The target is the LPS export ABC transporter periplasmic protein LptC from Portibacter, possibly a single domain of it.

Target sequence: MRVIFVLSMVLFFACSNDLEEVNALFETIDTDIEHATDVHVIYSDSAKIRLKVNGPKLERHVGPKDPKDVFTDGVHVEFMDENQVPLSWLDAKYLERVERENLVTVRDSVVLYNTENEKLETSELIWDEKNEYIYTDKFVRITQPEKGDTSYGYGFETNKQFTEFTIKKNFSAKMNVKDISAALGQ

Starting binder: MPDAYVLVERRLSGDRVVAVYRDADGRRVIAEYDRADPDRLLVLRYVDPDGNVVMEIEAKSFTRT

Predicted complex (target, then binder):
């Protein structure tokens, strides 16, 4: 008789502890997500979507000091206007965003393109979100298909819509395809 | 000093369980879980103290260290 009561008491305590742990699970949440897969991220400001970012892998370096989001395995970006229509797009292998600095760094096989199919290729682009200014000091190739033009240079700056841009130092197109690809980091 | 988010609302919304958390600074996190599998996180929304969504993450899976 005493053995039966002891066994029953153990079972009751186990069930009670499980219920308390389930209730506690919903009282707090830790927002330190280290990784996410097949990701769609929307960055917004003042209730307007500014960016849509997609990639197979997001690493989030969250903490109180310098939150940073990193896409390491490819990334696709859409830059949005105030009417929630995409203005331009960016593809690369690597993107990092440092939230406190409002700074986006994009590296490795970078392609920026717009609705006119104009294309910028480079090894690195920096987006200063605060000043809405996209630039690089690296080698660039710019293709404007409706004009039939290809331009090369070192240094580039544009608005986020990729509608007005400057090549800081124009370069002669007397490089072979292999040397151009190397300079673009392809 | 760790930021602590405390649950302030939990509701059912269609096929989701929606949980709302708030920290001491008035920032909120809105988490959406699969109603059929409530351990599966689907969406995180980060809300600033003024009530504006600043970031939303939707993913196939979320992983922590």
């Amino acid at each position: 008789m005493r053995v039966i009561f002891v066994l029953s008491m153990v079972l009751f305590f186990a069930c009670s502890n499980d219920l308390e742990e389930v209730n506690a699970l919903f009282e707090t949440i830790d927002t330190d997500i280290e990784h996410a897969t097949d990701v769609h991220v929307i960055y917004s400001d003042s209730a307007k979507i500014r960016l849509k970012v997609n990639g197979p892998k997001l690493e989030r370096h969250v903490g109180p000091k310098d939150p940073k989001d990193v896409f390491t395995d490819g990334v696709h970006v859409e830059f949005m206007d105030e009417n929630q229509v995409p203005l331009s797009w960016l593809d690369a292998k690597y993107l990092e965003r440092v939230e406190r600095e409002n700074l986006v760094t994009v590296r490795d096989s970078v392609v920026l393109y717009n609705t006119e199919n104009e294309k910028l290729e480079t090894s690195e682009l920096i987006w200063d979100e605060k000043n809405e200014y996209i630039y690089t000091d690296k080698f660039v190739r710019i293709t404007q298909p409706e004009k039939g033009d290809t331009s090369y240079g070192y240094g580039f700056e544009t608005n986020k819509q990729f509608t007005e841009f400057t090549i800081k130092k124009n370069f002669s197109a007397k490089m072979n395809v292999k040397d151009i690809s190397a300079a673009l980091g392809q | 000093m760790p930021d602590a988010y405390v649950l302030v609302e939990r509701r059912l919304s269609g096929d989701r369980v929606v949980a709302v958390y708030r920290d001491a600074d008035g920032r909120r996190v809105i988490a959406e879980y699969d109603r059929a599998d409530p351990d599966r996180l689907l969406v995180l929304r980060y809300v600033d103290p003024d009530g504006n969504v600043v970031m939303e993450i939707e993913a196939k899976s979320f992983t922590r260290t």

Every structure and binding outcome here comes from computation, not experiment.

Problem: The starting binder is the first template. How does the mutant V54S/E56M/K60N compare?

Solution: Predicted affinity is essentially unchanged, so the template stays. All three positions lie in binder strand 5 and keep their backbone hydrogen bonds to target S44, I42 and T37, which may explain the tolerance. M56 adds packing against target I42, while binder M55 and I57 lose target R60.

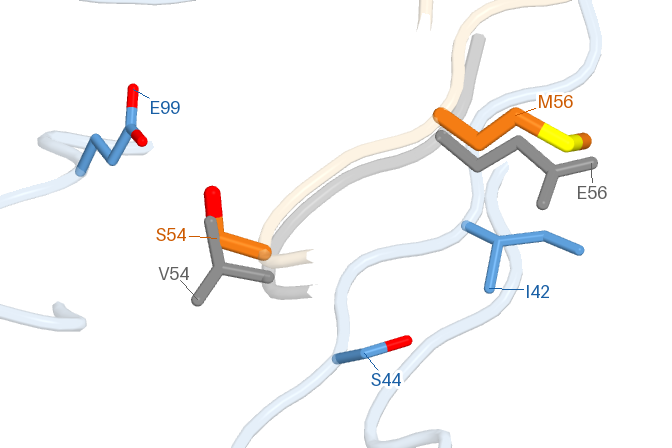
E56M and V54S near target I42, S44 and E99, with old side chains gray, new ones orange and target residues blue. The close-ups each come from a single predicted structure, whose polar contacts are dashed; the text follows the consensus of the predictions, so the two can differ.

Problem: What does E58M/A59L/K60R do in the same strand?

Solution: It ranks level with the template and is set aside. M58 packs against target H40 and I42, L59 against target A36, and the new arginine forms a salt bridge with target D38. The binder shifts and loses packing on target T31, L58 and R60, possibly cancelling those gains.

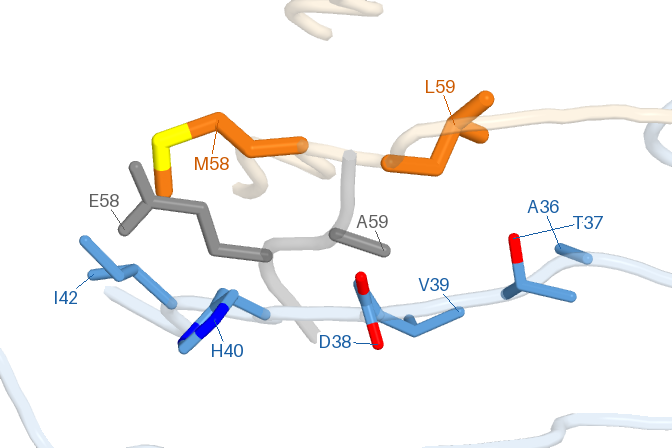
E58M and A59L beside target A36, D38, H40 and I42.

Problem: How does V8I/E58R fare?

Solution: It is a better predicted binder and becomes the template. Position 8, in strand 1, has no steady target contact before or after, and R58 simply keeps the backbone bond to target H40. The benefit may be indirect: in a shifted pose, binder R27 pairs with target E99 and binder T65 gains a backbone bond to target I33.

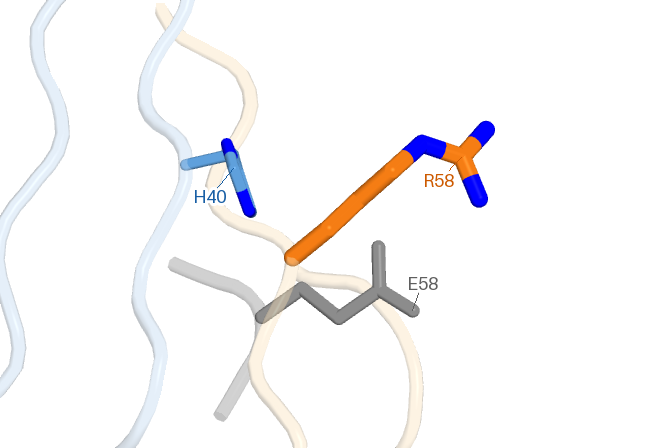
E58R beside target H40.

Problem: What follows from R27K/A59Y?

Solution: Predicted affinity falls sharply, and the template stands. Although still positive, K27 in strand 3 loses the salt bridge to target E99, perhaps for lack of arginine's reach. Bulky Y59 rests on target A36 instead of V39, and the pose moves. Either mutation could be responsible.

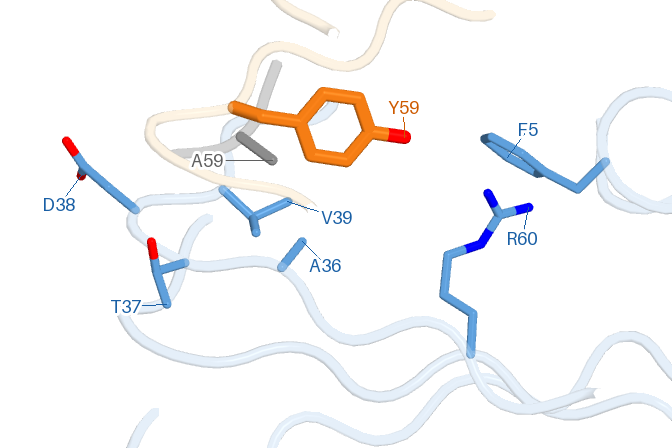
A59Y near target A36 and V39, with the old binder overlaid on the new pose.

Problem: Where does E56R/A59E rank?

Solution: It ranks far lower and is dropped. The binder docks differently, with R56 engaging target E164 and F165 instead of I42, and E59 meeting target N170 and F171. A charge at 59 plausibly suits the original site poorly, since alanine there lies against hydrophobic target V39.

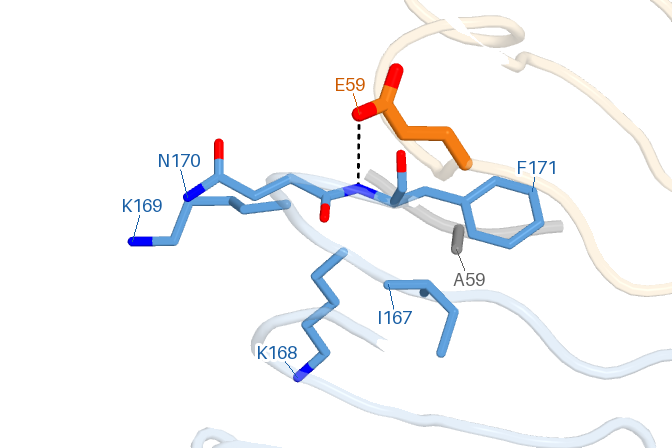
A59E near target N170 and F171, with the old binder overlaid on the new pose.

Problem: What is the effect of M1S/E9D/S61T?

Solution: Predicted affinity rises, making this the new template. M1 had no steady contact, whereas S1 hydrogen-bonds through backbone atoms with the target's D30, T31 and D32 loop, and nearby binder A4 and Y5 gain contacts too. T61 retains serine's bonds to target T37 and adds another, while position 9 stays out of contact. No mutation can be credited individually.

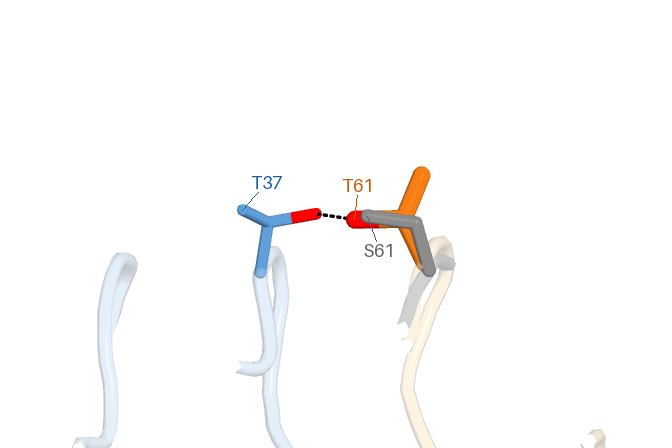
S61T beside target T37, with the old binder overlaid on the new pose.

Problem: How does D3E/F62M compare?

Solution: This is a poorer predicted binder and is not kept. In the binder's N-terminal loop, D3 only grazed the target, while E3 reaches target P64. Binder S1 loses its bonds to target T31 and D32. M62 still packs on target A36, though a flexible chain may fit there less well than a ring.

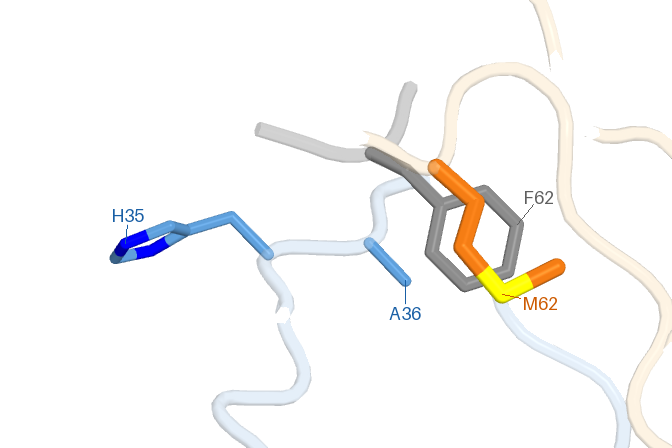
F62M beside target H35 and A36.

Problem: What happens with L12F/T61I?

Solution: The rank hardly moves, and the template stays. F12 in strand 1 gives up leucine's contact with target V22. I61 lacks a hydroxyl and keeps only the backbone pairing with target T37, suggesting that the extra hydrogen bonds are dispensable.

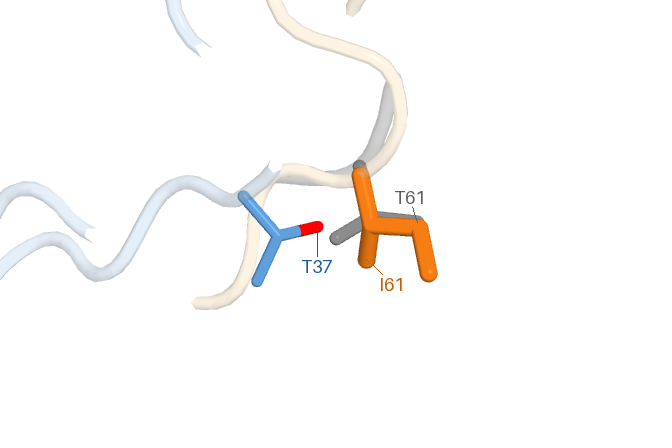
T61I beside target T37.

Problem: How does D3P/E56P/R64K perform?

Solution: It ranks much lower and is discarded. The complex cannot be modelled reliably, so its contacts are unknown. In the template, binder E56 pairs with the backbone of target I42 and binder R64 forms a salt bridge with target E34. Proline lacks an amide hydrogen and distorts strands, making E56P a reasonable suspect.

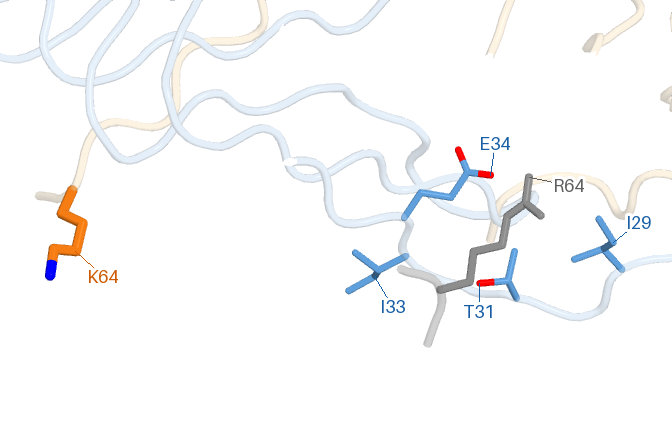
R64K near target I29, T31 and E34, with the mutant overlaid on the template's pose.

Problem: What does D3T/F62W do?

Solution: Predicted affinity holds steady, so the template is retained. W62 preserves aromatic packing on target A36. T3 packs against target T28 and hydrogen-bonds to target D30, perhaps making up for the loop hydrogen bonds that binder S1 loses.

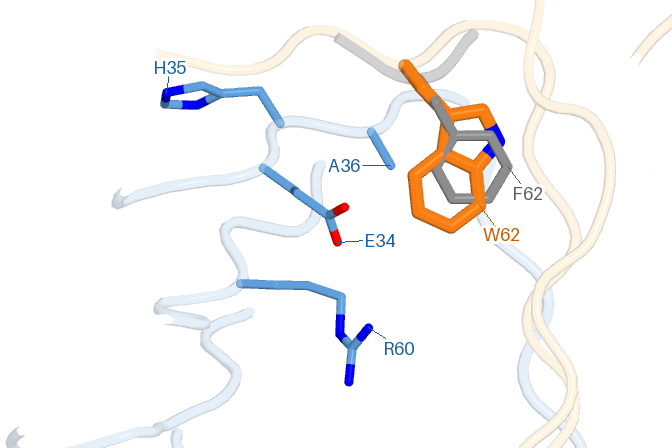
F62W near target E34, H35 and A36.

Problem: How does L12Y/R64M/T65I rank?

Solution: It roughly ties with the template, which stays. Y12 loses target V22. M64 forfeits the salt bridge to target E34 but still packs there and on target I29. I65 swaps a hydrogen bond to target H35 for packing and keeps its backbone bonds to target T31, D32 and I33. The polar side-chain contacts here appear replaceable.

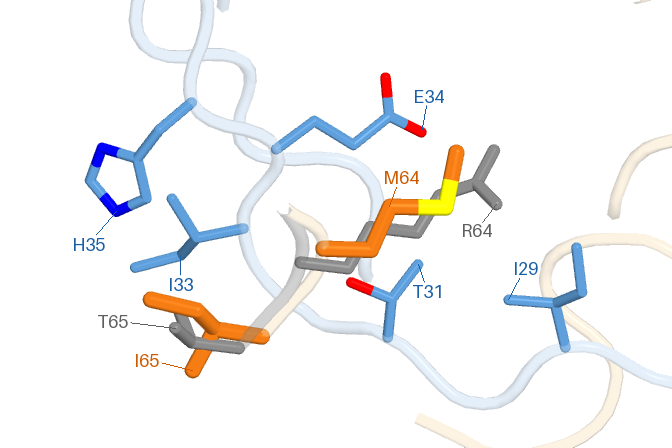
T65I and R64M near target I29, T31, I33, E34 and H35.

Problem: What comes of P2G/Y33G?

Solution: Predicted affinity falls, and the mutant is dropped. The glycines remove P2's packing on target D30 and most of the contact between Y33, in strand 3, and target F26. Binder S1 also loses its loop bonds. Lost packing and a more flexible backbone could both contribute.

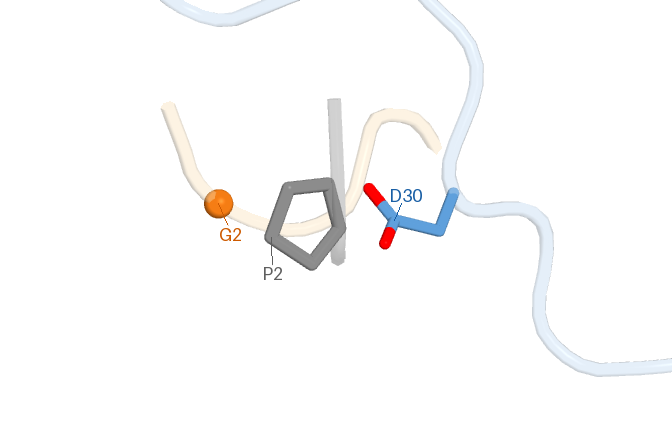
P2G beside target D30.

Problem: How does Y5M/L7H/A59H fare?

Solution: It is a far poorer predicted binder and is set aside. In strand 1, Y5 packed on target I29, T31 and E34 and hydrogen-bonded to I29 and E34, while L7 lay against target E27. Neither replacement holds a steady contact, and binder S1 loses its bonds too. H59 still reaches target V39, so the release of strand 1 is a plausible cause.

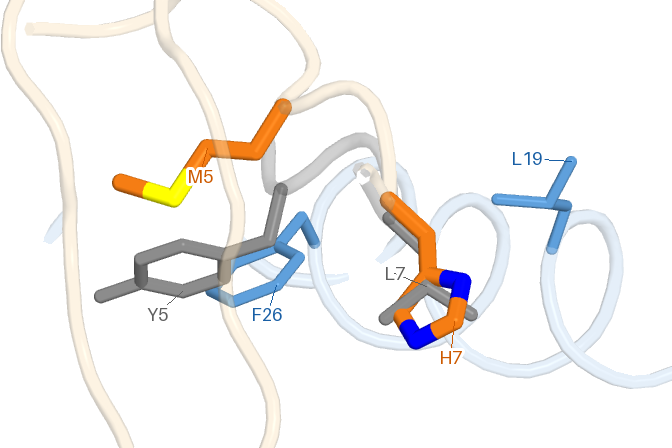
Y5M and L7H with target L19 and F26, the old binder overlaid on the new pose.

Problem: What is the result of E56D/F62A?

Solution: The mutant ranks far below the template, which stands. D56 keeps the backbone bond to target I42, but aspartate generally favors strands less than glutamate. A62 only brushes target A36, where the ring had packed. The pose shifts and binder S1 loses its bonds, possibly because of either change.

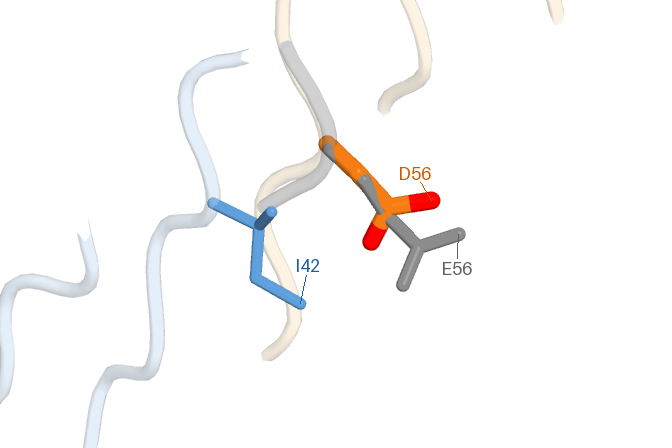
E56D beside target I42.

Problem: How does A19S/R27L/R58P compare?

Solution: Predicted affinity falls steeply, and the mutant is not kept. No dependable pose emerges. Binder A19, in strand 2, had no steady contact to lose. However, L27 cannot form a salt bridge with target E99, and P58 would be expected to disrupt backbone pairing with target H40.

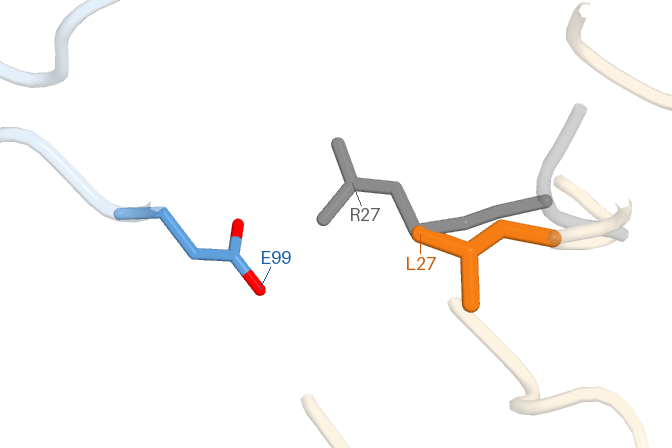
R27L near target E99, with the mutant overlaid on the template's pose.

Problem: What does S1H/T65M do?

Solution: It ranks lower, leaving the template in place. H1 loses serine's bonds to the target loop, and binder A4 and Y5 lose contacts nearby. M65 gains packing on target D32, I33, E34 and V62, but of threonine's hydrogen bonds it keeps only the one to D32. Loosening the bonds at both binder ends may outweigh that packing.

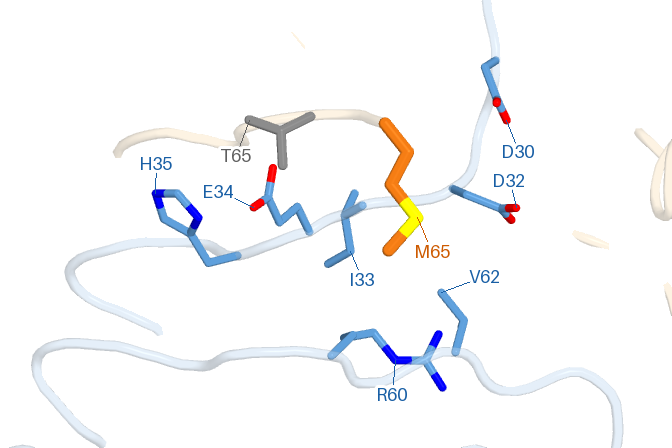
T65M near target D32, I33, E34, H35 and V62.

The best design overall carries M1S/V8I/E9D/E58R/S61T. It ranks higher than the starting binder, and its interface is modelled with confidence.

Final binder: SPDAYVLIDRRLSGDRVVAVYRDADGRRVIAEYDRADPDRLLVLRYVDPDGNVVMEIRAKTFTRT

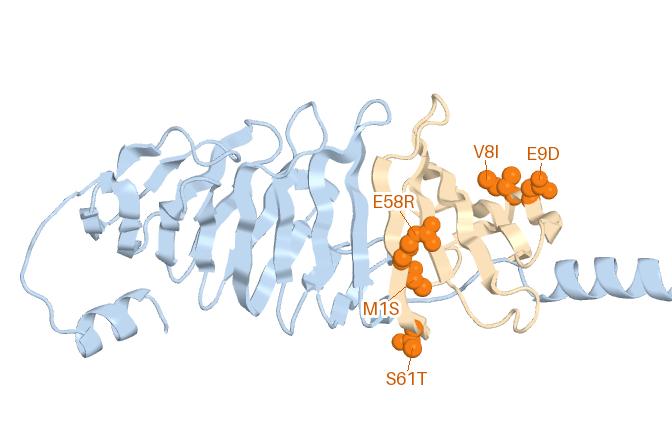
The final complex, with the target pale blue, the binder pale orange and side chains that differ from the start as orange spheres.

The predictions favor a binder whose strand 5, positions 54 to 65, pairs backbone to backbone along target S44 to D32. Within it, they favor hydrophobic M55 and I57 against target V41, a small nonpolar residue at 59 against target V39 (leucine was tolerated in one mutant), and an aromatic ring at 62 over target A36. Threonine or isoleucine at 65 preserves the terminal backbone bonds, while positions 54, 60, 61 and 64 tolerate some side-chain variation.

Beyond that strand, they favor keeping binder Y5 and L7 along the target's E27 to E34 stretch, Y33 against target F26, and arginine at 27 opposite target E99. Binder S1 and P2 fit the loop around target D30, though S1's bonds seem replaceable.

The changes to avoid are proline in strand 5, arginine or aspartate at 56, aromatic or charged residues at 59, alanine at 62, and glycine at 2 or 33. Each was tested alongside other mutations, so these preferences remain inferences.